# Shaping a helical minibinder for a bacterial metal-sensitive repressor

The target is a bacterial protein of the metal-sensitive transcriptional repressor family: MARIEGHVRAIKEMAGHDRDCGDLLIQIAAARSALDNVGKLILKDHLRECVVEGVESGNKEKVLADLEGALDKFIR

The starting design is a 77-residue minibinder: SLIRSLEGDAEDFLRIAENFKEIRKLVKPGSRASRELKALQRTAAGWGLIFVRFVKALDPDNKKMARVAARLEKALQ

Structure prediction before any mutation:
Amino acid sequence: MARIEGHVRAIKEMAGHDRDCGDLLIQIAAARSALDNVGKLILKDHLRECVVEGVESGNKEKVLADLEGALDKFIR
Amino acid sequence: SLIRSLEGDAEDFLRIAENFKEIRKLVKPGSRASRELKALQRTAAGWGLIFVRFVKALDPDNKKMARVAARLEKALQ
């Protein structure tokens, strides 16, 4: 999350100085890549935690199935 | 706990989405930067909703996540 917040601050500063140039677009592209990578990493860690914390087998399967459906719609 | 961690992540992505929405007000309407910031806003909102769905699968009656989801859905527009 801290890396994403750094990207947000940089983009806000550039936008506030009326800079709609290549430097701003480069920062936006970097933020997009970082955002997707962080989201995937956090989700992976939470799924691992869900398995480790001993959720019942039936509950784990339902949780995973619901999440797989949501991810299929979001991540192509 | 797992649920509290997921709630925090959903709220973090909501804050990020709303920040990009506010930044879009600082750039020229119709610009490429405006369109790319809209895409970032929507991407952050999409991740937030994934974490909301995770919470709701574990805690179906979570009223805080219902409020967070409503704001995330608005950020998708």

The site is a long, mostly helical surface. Binder helix 1 runs from target H46 and I42 across to V8, I11 and A15. Binder helix 2 follows a largely hydrophobic track through target I28, L35, G39 and L43 to V63, L71 and F74, with charged residues such as R32, D36 and K73 alongside.

All structures and outcomes here are computed predictions, with no measurement behind them. Each candidate is made from the best design so far and compared with it.

## The middle of helix 2

The first candidate, S5L/I16F/W47D, ranks far lower than the start. In the starting binder, S5 grazes target H46, I16 meets target M1 and I4, and W47 lies across target G39, K40, L43, F74 and I75 while hydrogen bonding to D36. The mutant cannot be placed reliably on the target. Aspartate would remove the broad ring and bring a negative charge near target D36, a plausible cause, though the other mutations may contribute.

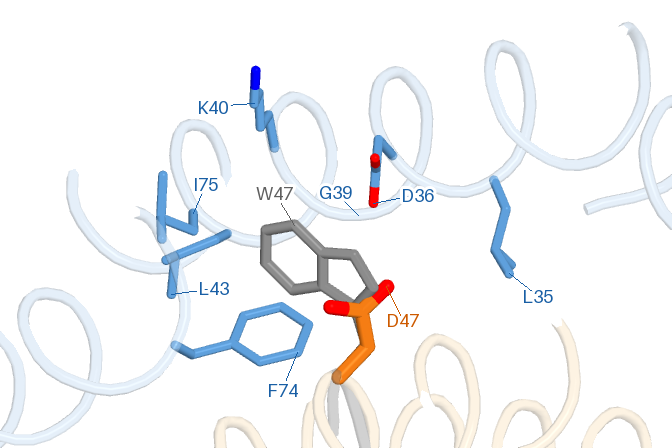
W47D is laid onto the earlier design's pose, with the old side chain gray, the new one orange and target residues, including D36, G39 and F74, blue. The close-ups each come from a single predicted structure, whose polar contacts are dashed; the description keeps to bonds found in a majority of the models.

W47L alone is also expected to reduce affinity sharply. No dependable binding arrangement emerges, so hydrophobicity at this position is apparently not enough. Target G39 has no side chain, and a flat indole probably covers that spot in a way leucine cannot. Leucine also lacks a side-chain donor for target D36.

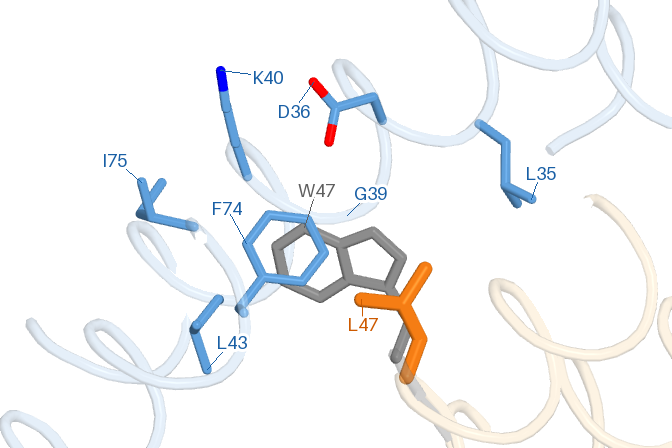
W47L is shown with target D36, G39, K40 and L43.

With I16M/L40Y/G46E, the modelled interaction gets much weaker. Beforehand, binder I16 touches target M1 and I4, L40 nestles among target I28, A31 and R32, and G46 just reaches target F74. Afterward, the binder's placement is uncertain. Tyrosine may crowd the leucine's niche, or glutamate may sit poorly beside an aromatic ring, but the effects cannot be separated.

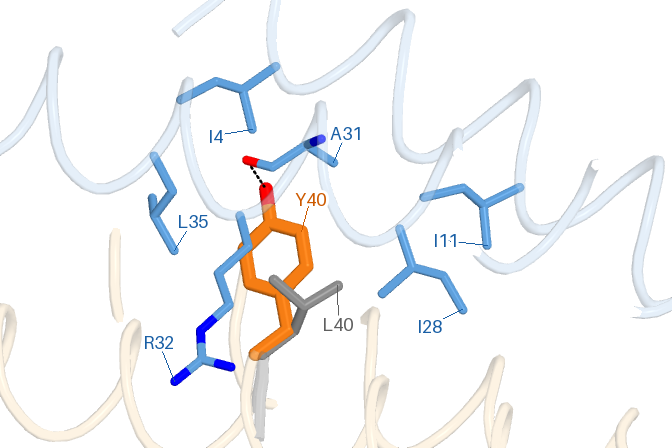
L40Y appears among target I28, A31, R32 and L35.

L49M leaves the ranking about where it was. Neither side chain keeps a consistent contact with the target, which fits a neutral exchange of similar hydrophobic residues. The starting design stays in place.

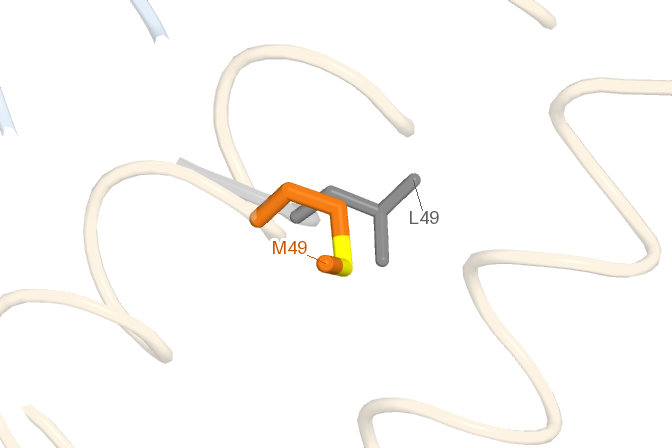
L49M is shown with no target residue close enough to draw.

## The start of helix 2 and the face of helix 1

A33K scores about level with the start and is not kept. Alanine skims target L24, L25 and I28, while the longer lysine rests against target C21 and L24. Elsewhere, binder E36 gains target L25 and binder F54 gains target C50, but binder V27 loses target A15. Extra contacts need not improve a prediction.

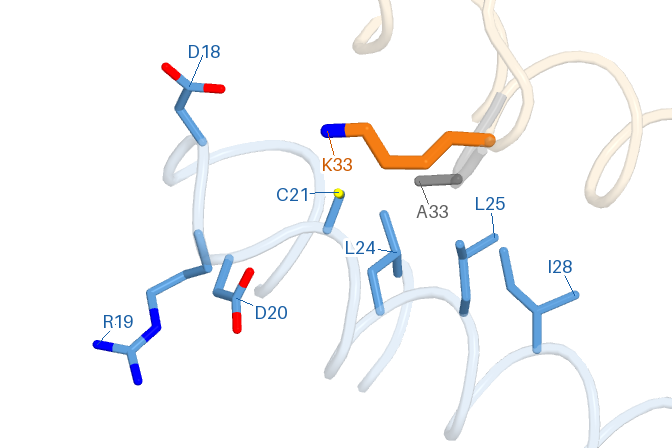
A33K is shown near target C21, L24, L25 and I28.

S5M is expected to hurt. Methionine engages target H46 more fully than serine does, yet binder F54 loses that same histidine, and binder W47 and V27 lose target I75 and A15, respectively. The added bulk may shift the binder at the expense of its other contacts.

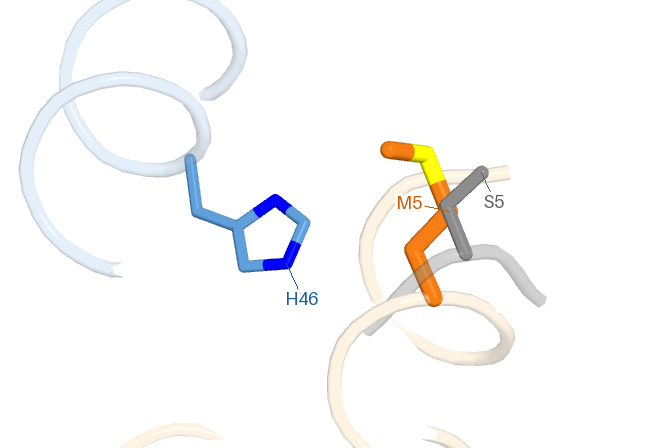
S5M appears beside target H46.

F20Y is expected to enhance affinity, and it is carried forward. The binder's ring keeps its contact with target V8 and now reaches I11 as well. Binder E36 picks up target L25, while binder A44 lets go of target L35. No hydrogen bond to the target appears for the new hydroxyl, so a better-seated ring is the likelier explanation.

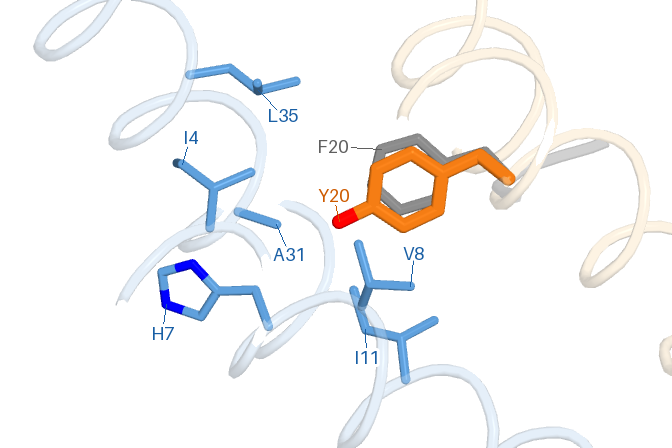
F20Y is shown with target I4, H7, V8 and I11.

## Along both helices

L49M, now on the Y20 background, makes no appreciable difference to the ranking and is set aside. Position 49 again has no lasting target partner with either residue. Binder W47 loses target I75 and binder I50 loses target L71, at no evident cost.

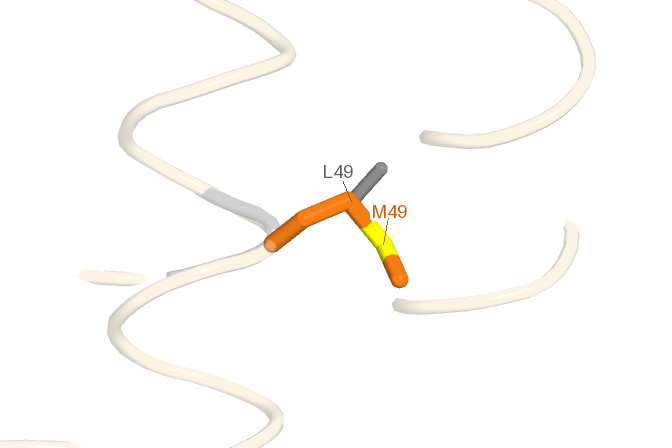
L49M is shown alone, with no target residue within drawing range.

L6A ranks about the same as the best design so far, which stays unchanged. Leucine leans on target H46, whereas alanine only brushes it. Binder W47 and F54 also slip away from target L43, and W47 from target F74. A large side chain at position 6 appears dispensable.

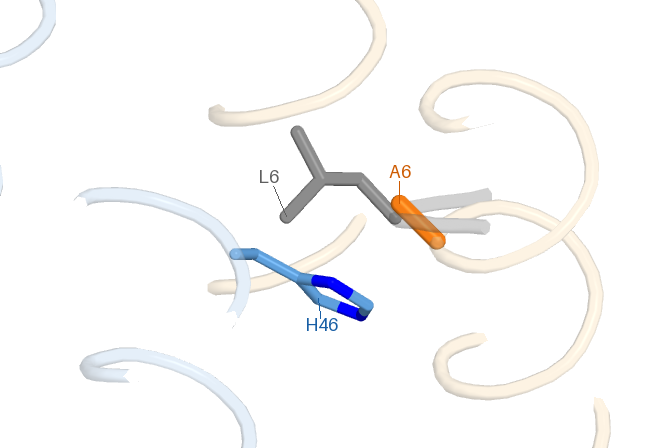
L6A appears next to target H46.

R32W/L37M/T43I scores far below the best design so far. Each new side chain keeps its old partners and extends its reach: binder W32 to target I28, M37 to target I11, and I43 to target R32. Binder E36 loses target L25 and W47 loses target I75, but the contacts do not explain so large a drop.

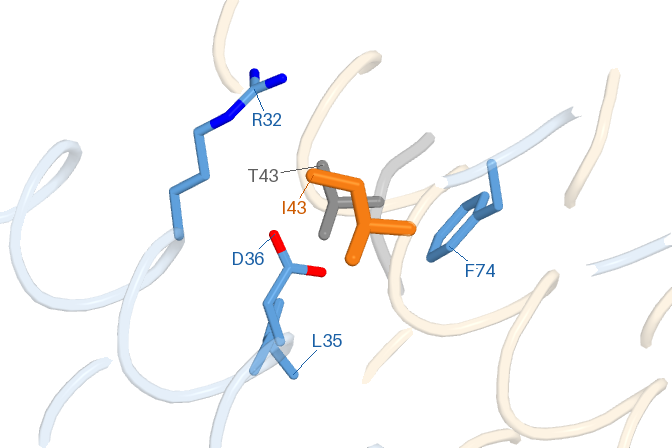
T43I is shown with target R32, L35, D36 and F74.

Y20F/T43L/W47L is expected to hurt badly. With no trustworthy placement for the mutant, only the earlier contacts are known: binder Y20 with target V8 and I11, T43 with target L35 and F74, and W47 with the patch around target G39. Both F20 and L47 fare worse in single-mutation comparisons, and W47L could account for the fall by itself. The role of T43L remains unknown.

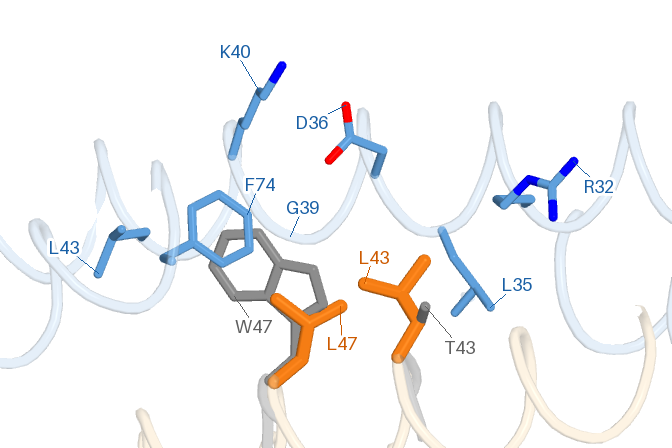
W47L and T43L are shown with target R32, L35, D36, G39 and F74.

## Helix 2 and the target's C-terminal half

The modelled interaction gets stronger with L6A/L49M/A57S, and all three mutations are kept. Binder A6 eases off target H46, M49 now meets target F74, and S57 retains alanine's contact with target V63. Nearby, binder I50 gains target A70 and I75, and binder L76 on helix 3 reaches target F74 as W47 leaves it.

L6A and L49M are each neutral alone, but A57S has not been isolated. The benefit could come from the serine or from the combination, perhaps through repacking around target F74.

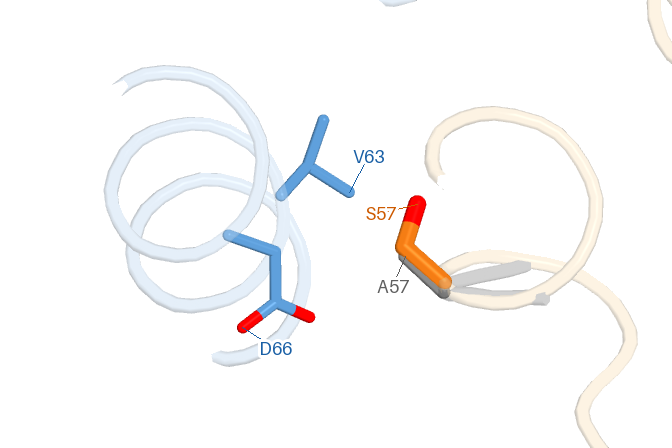
A57S appears beside target V63 and D66.

D12Y/W47H/F54W ranks far lower. Binder Y12 adds a hydrogen bond to the backbone of target M1, and W54 trades target V63 and L67 for L43, L47 and A70. Binder H47 bonds to the backbone of target L35, giving up tryptophan's bond to target D36 and its spread over G39, K40, L71 and I75. The salt bridge from binder R15 to target E5 also disappears. Losing the indole is a likely contributor, although histidine is not tested alone.

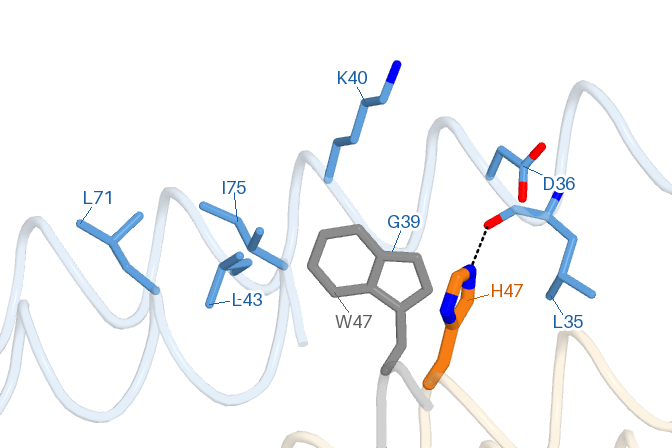
W47H is shown with target L35, D36, G39, K40 and I75.

I50V scores above the best design so far and takes its place. Valine, one carbon smaller, releases target L43 while holding on to A70, L71 and I75, and binder R53 gains target F74. The smaller hydrophobic side chain may let helix 2 settle more comfortably against this patch.

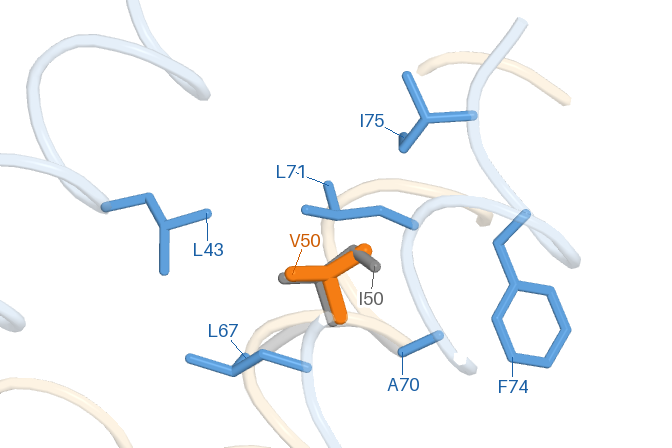
I50V appears among target L43, A70, L71 and I75.

D9N/D12Q/V50E is expected to reduce affinity greatly. Binder N9 preserves the contact with target I42 and the hydrogen bond to H46, and Q12 stays against target M1. Binder E50, however, abandons target A70, L71 and I75 for a salt bridge with K73, and binder T43 loses a hydrogen bond to target R32. The new charge pair probably cannot replace the hydrophobic packing, though removing two negative charges from helix 1 may matter too.

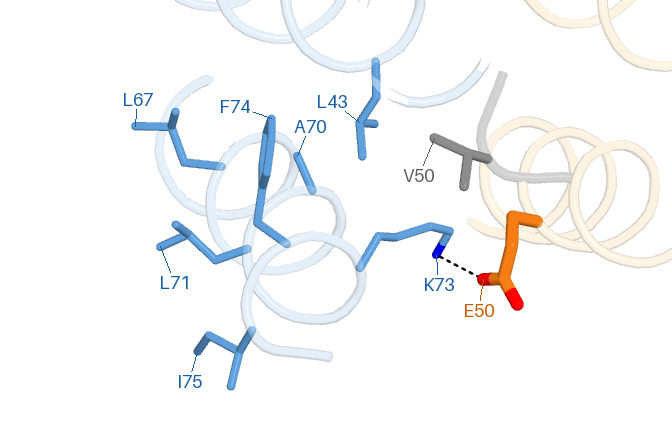
V50E is shown with target A70, L71, K73 and I75.

F51A makes the modelled interaction far weaker. Phenylalanine spans target I42, L43 and H46, and alanine holds none of them steadily. Binder F13 gains target I42 and binder F54 gains target C50, but these contacts apparently cannot make up for the gap left by the ring.

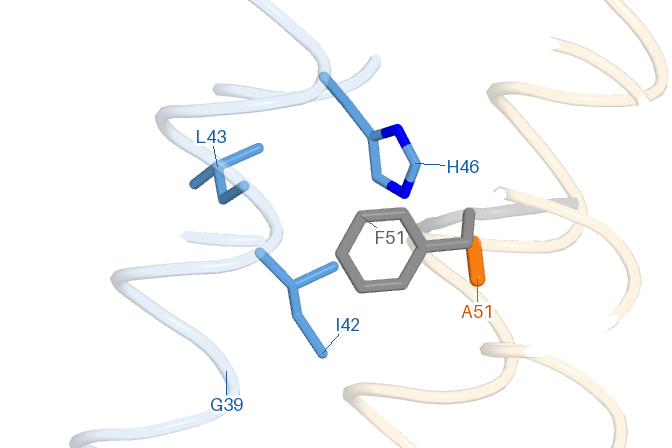
F51A appears with target G39, I42, L43 and H46.

W47L, applied to the best design so far, again ranks far lower. Tryptophan here bonds to target D36 and covers G39, K40, L71 and I75, while the leucine variant has no reliable docking position. The gains elsewhere do not seem to have eased the dependence on this residue.

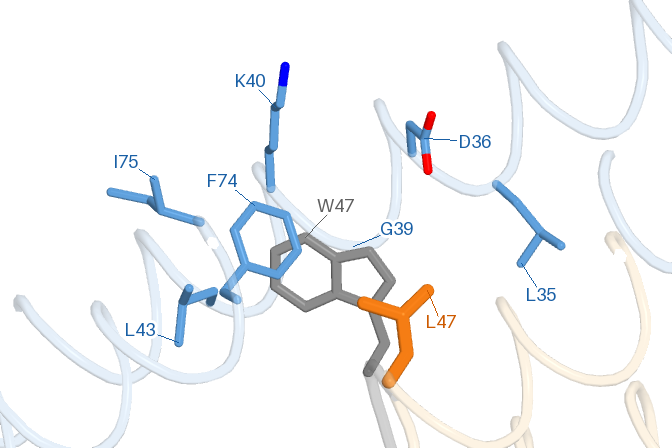
W47L is shown against target D36, G39, K40 and I75.

## What this target wants from a binder

The best design overall carries L6A/F20Y/L49M/I50V/A57S. It ranks far higher than the start, and its interface is predicted with confidence.

Its sequence is: SLIRSAEGDAEDFLRIAENYKEIRKLVKPGSRASRELKALQRTAAGWGMVFVRFVKSLDPDNKKMARVAARLEKALQ

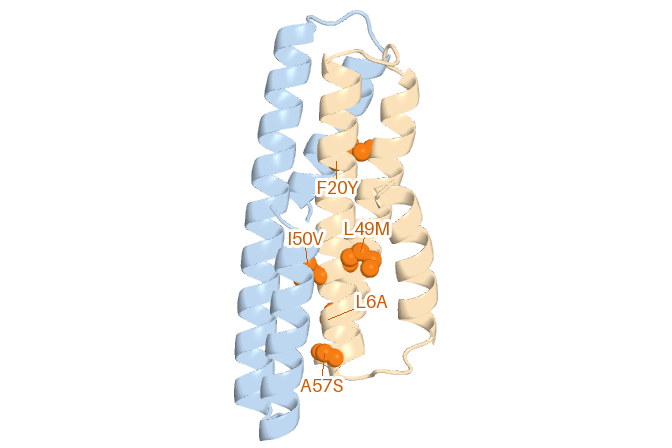
The whole final complex shows the target in pale blue and the binder in pale orange, with side chains that differ from the start as orange spheres.

The predictions favor two aromatic anchors on binder helix 2, each supported by single mutations. Position 47 wants tryptophan, which covers target G39 and donates a hydrogen bond to D36. Position 51 wants a large hydrophobic side chain such as phenylalanine against target I42, L43 and H46.

Around these anchors, fit seems to matter more than bulk. Valine is favored over isoleucine at binder position 50, facing target A70, L71 and I75, and tyrosine over phenylalanine at position 20, facing target V8 and I11. Binder A6, M49 and S57 are favored as a set.

The predictions argue against shrinking either anchor or placing methionine at binder position 5. Glutamate at 50 and tyrosine at 40 also look risky, though both appear only alongside other mutations. Above all, they disfavor trading the packing in the middle of helix 2 for new contacts around it.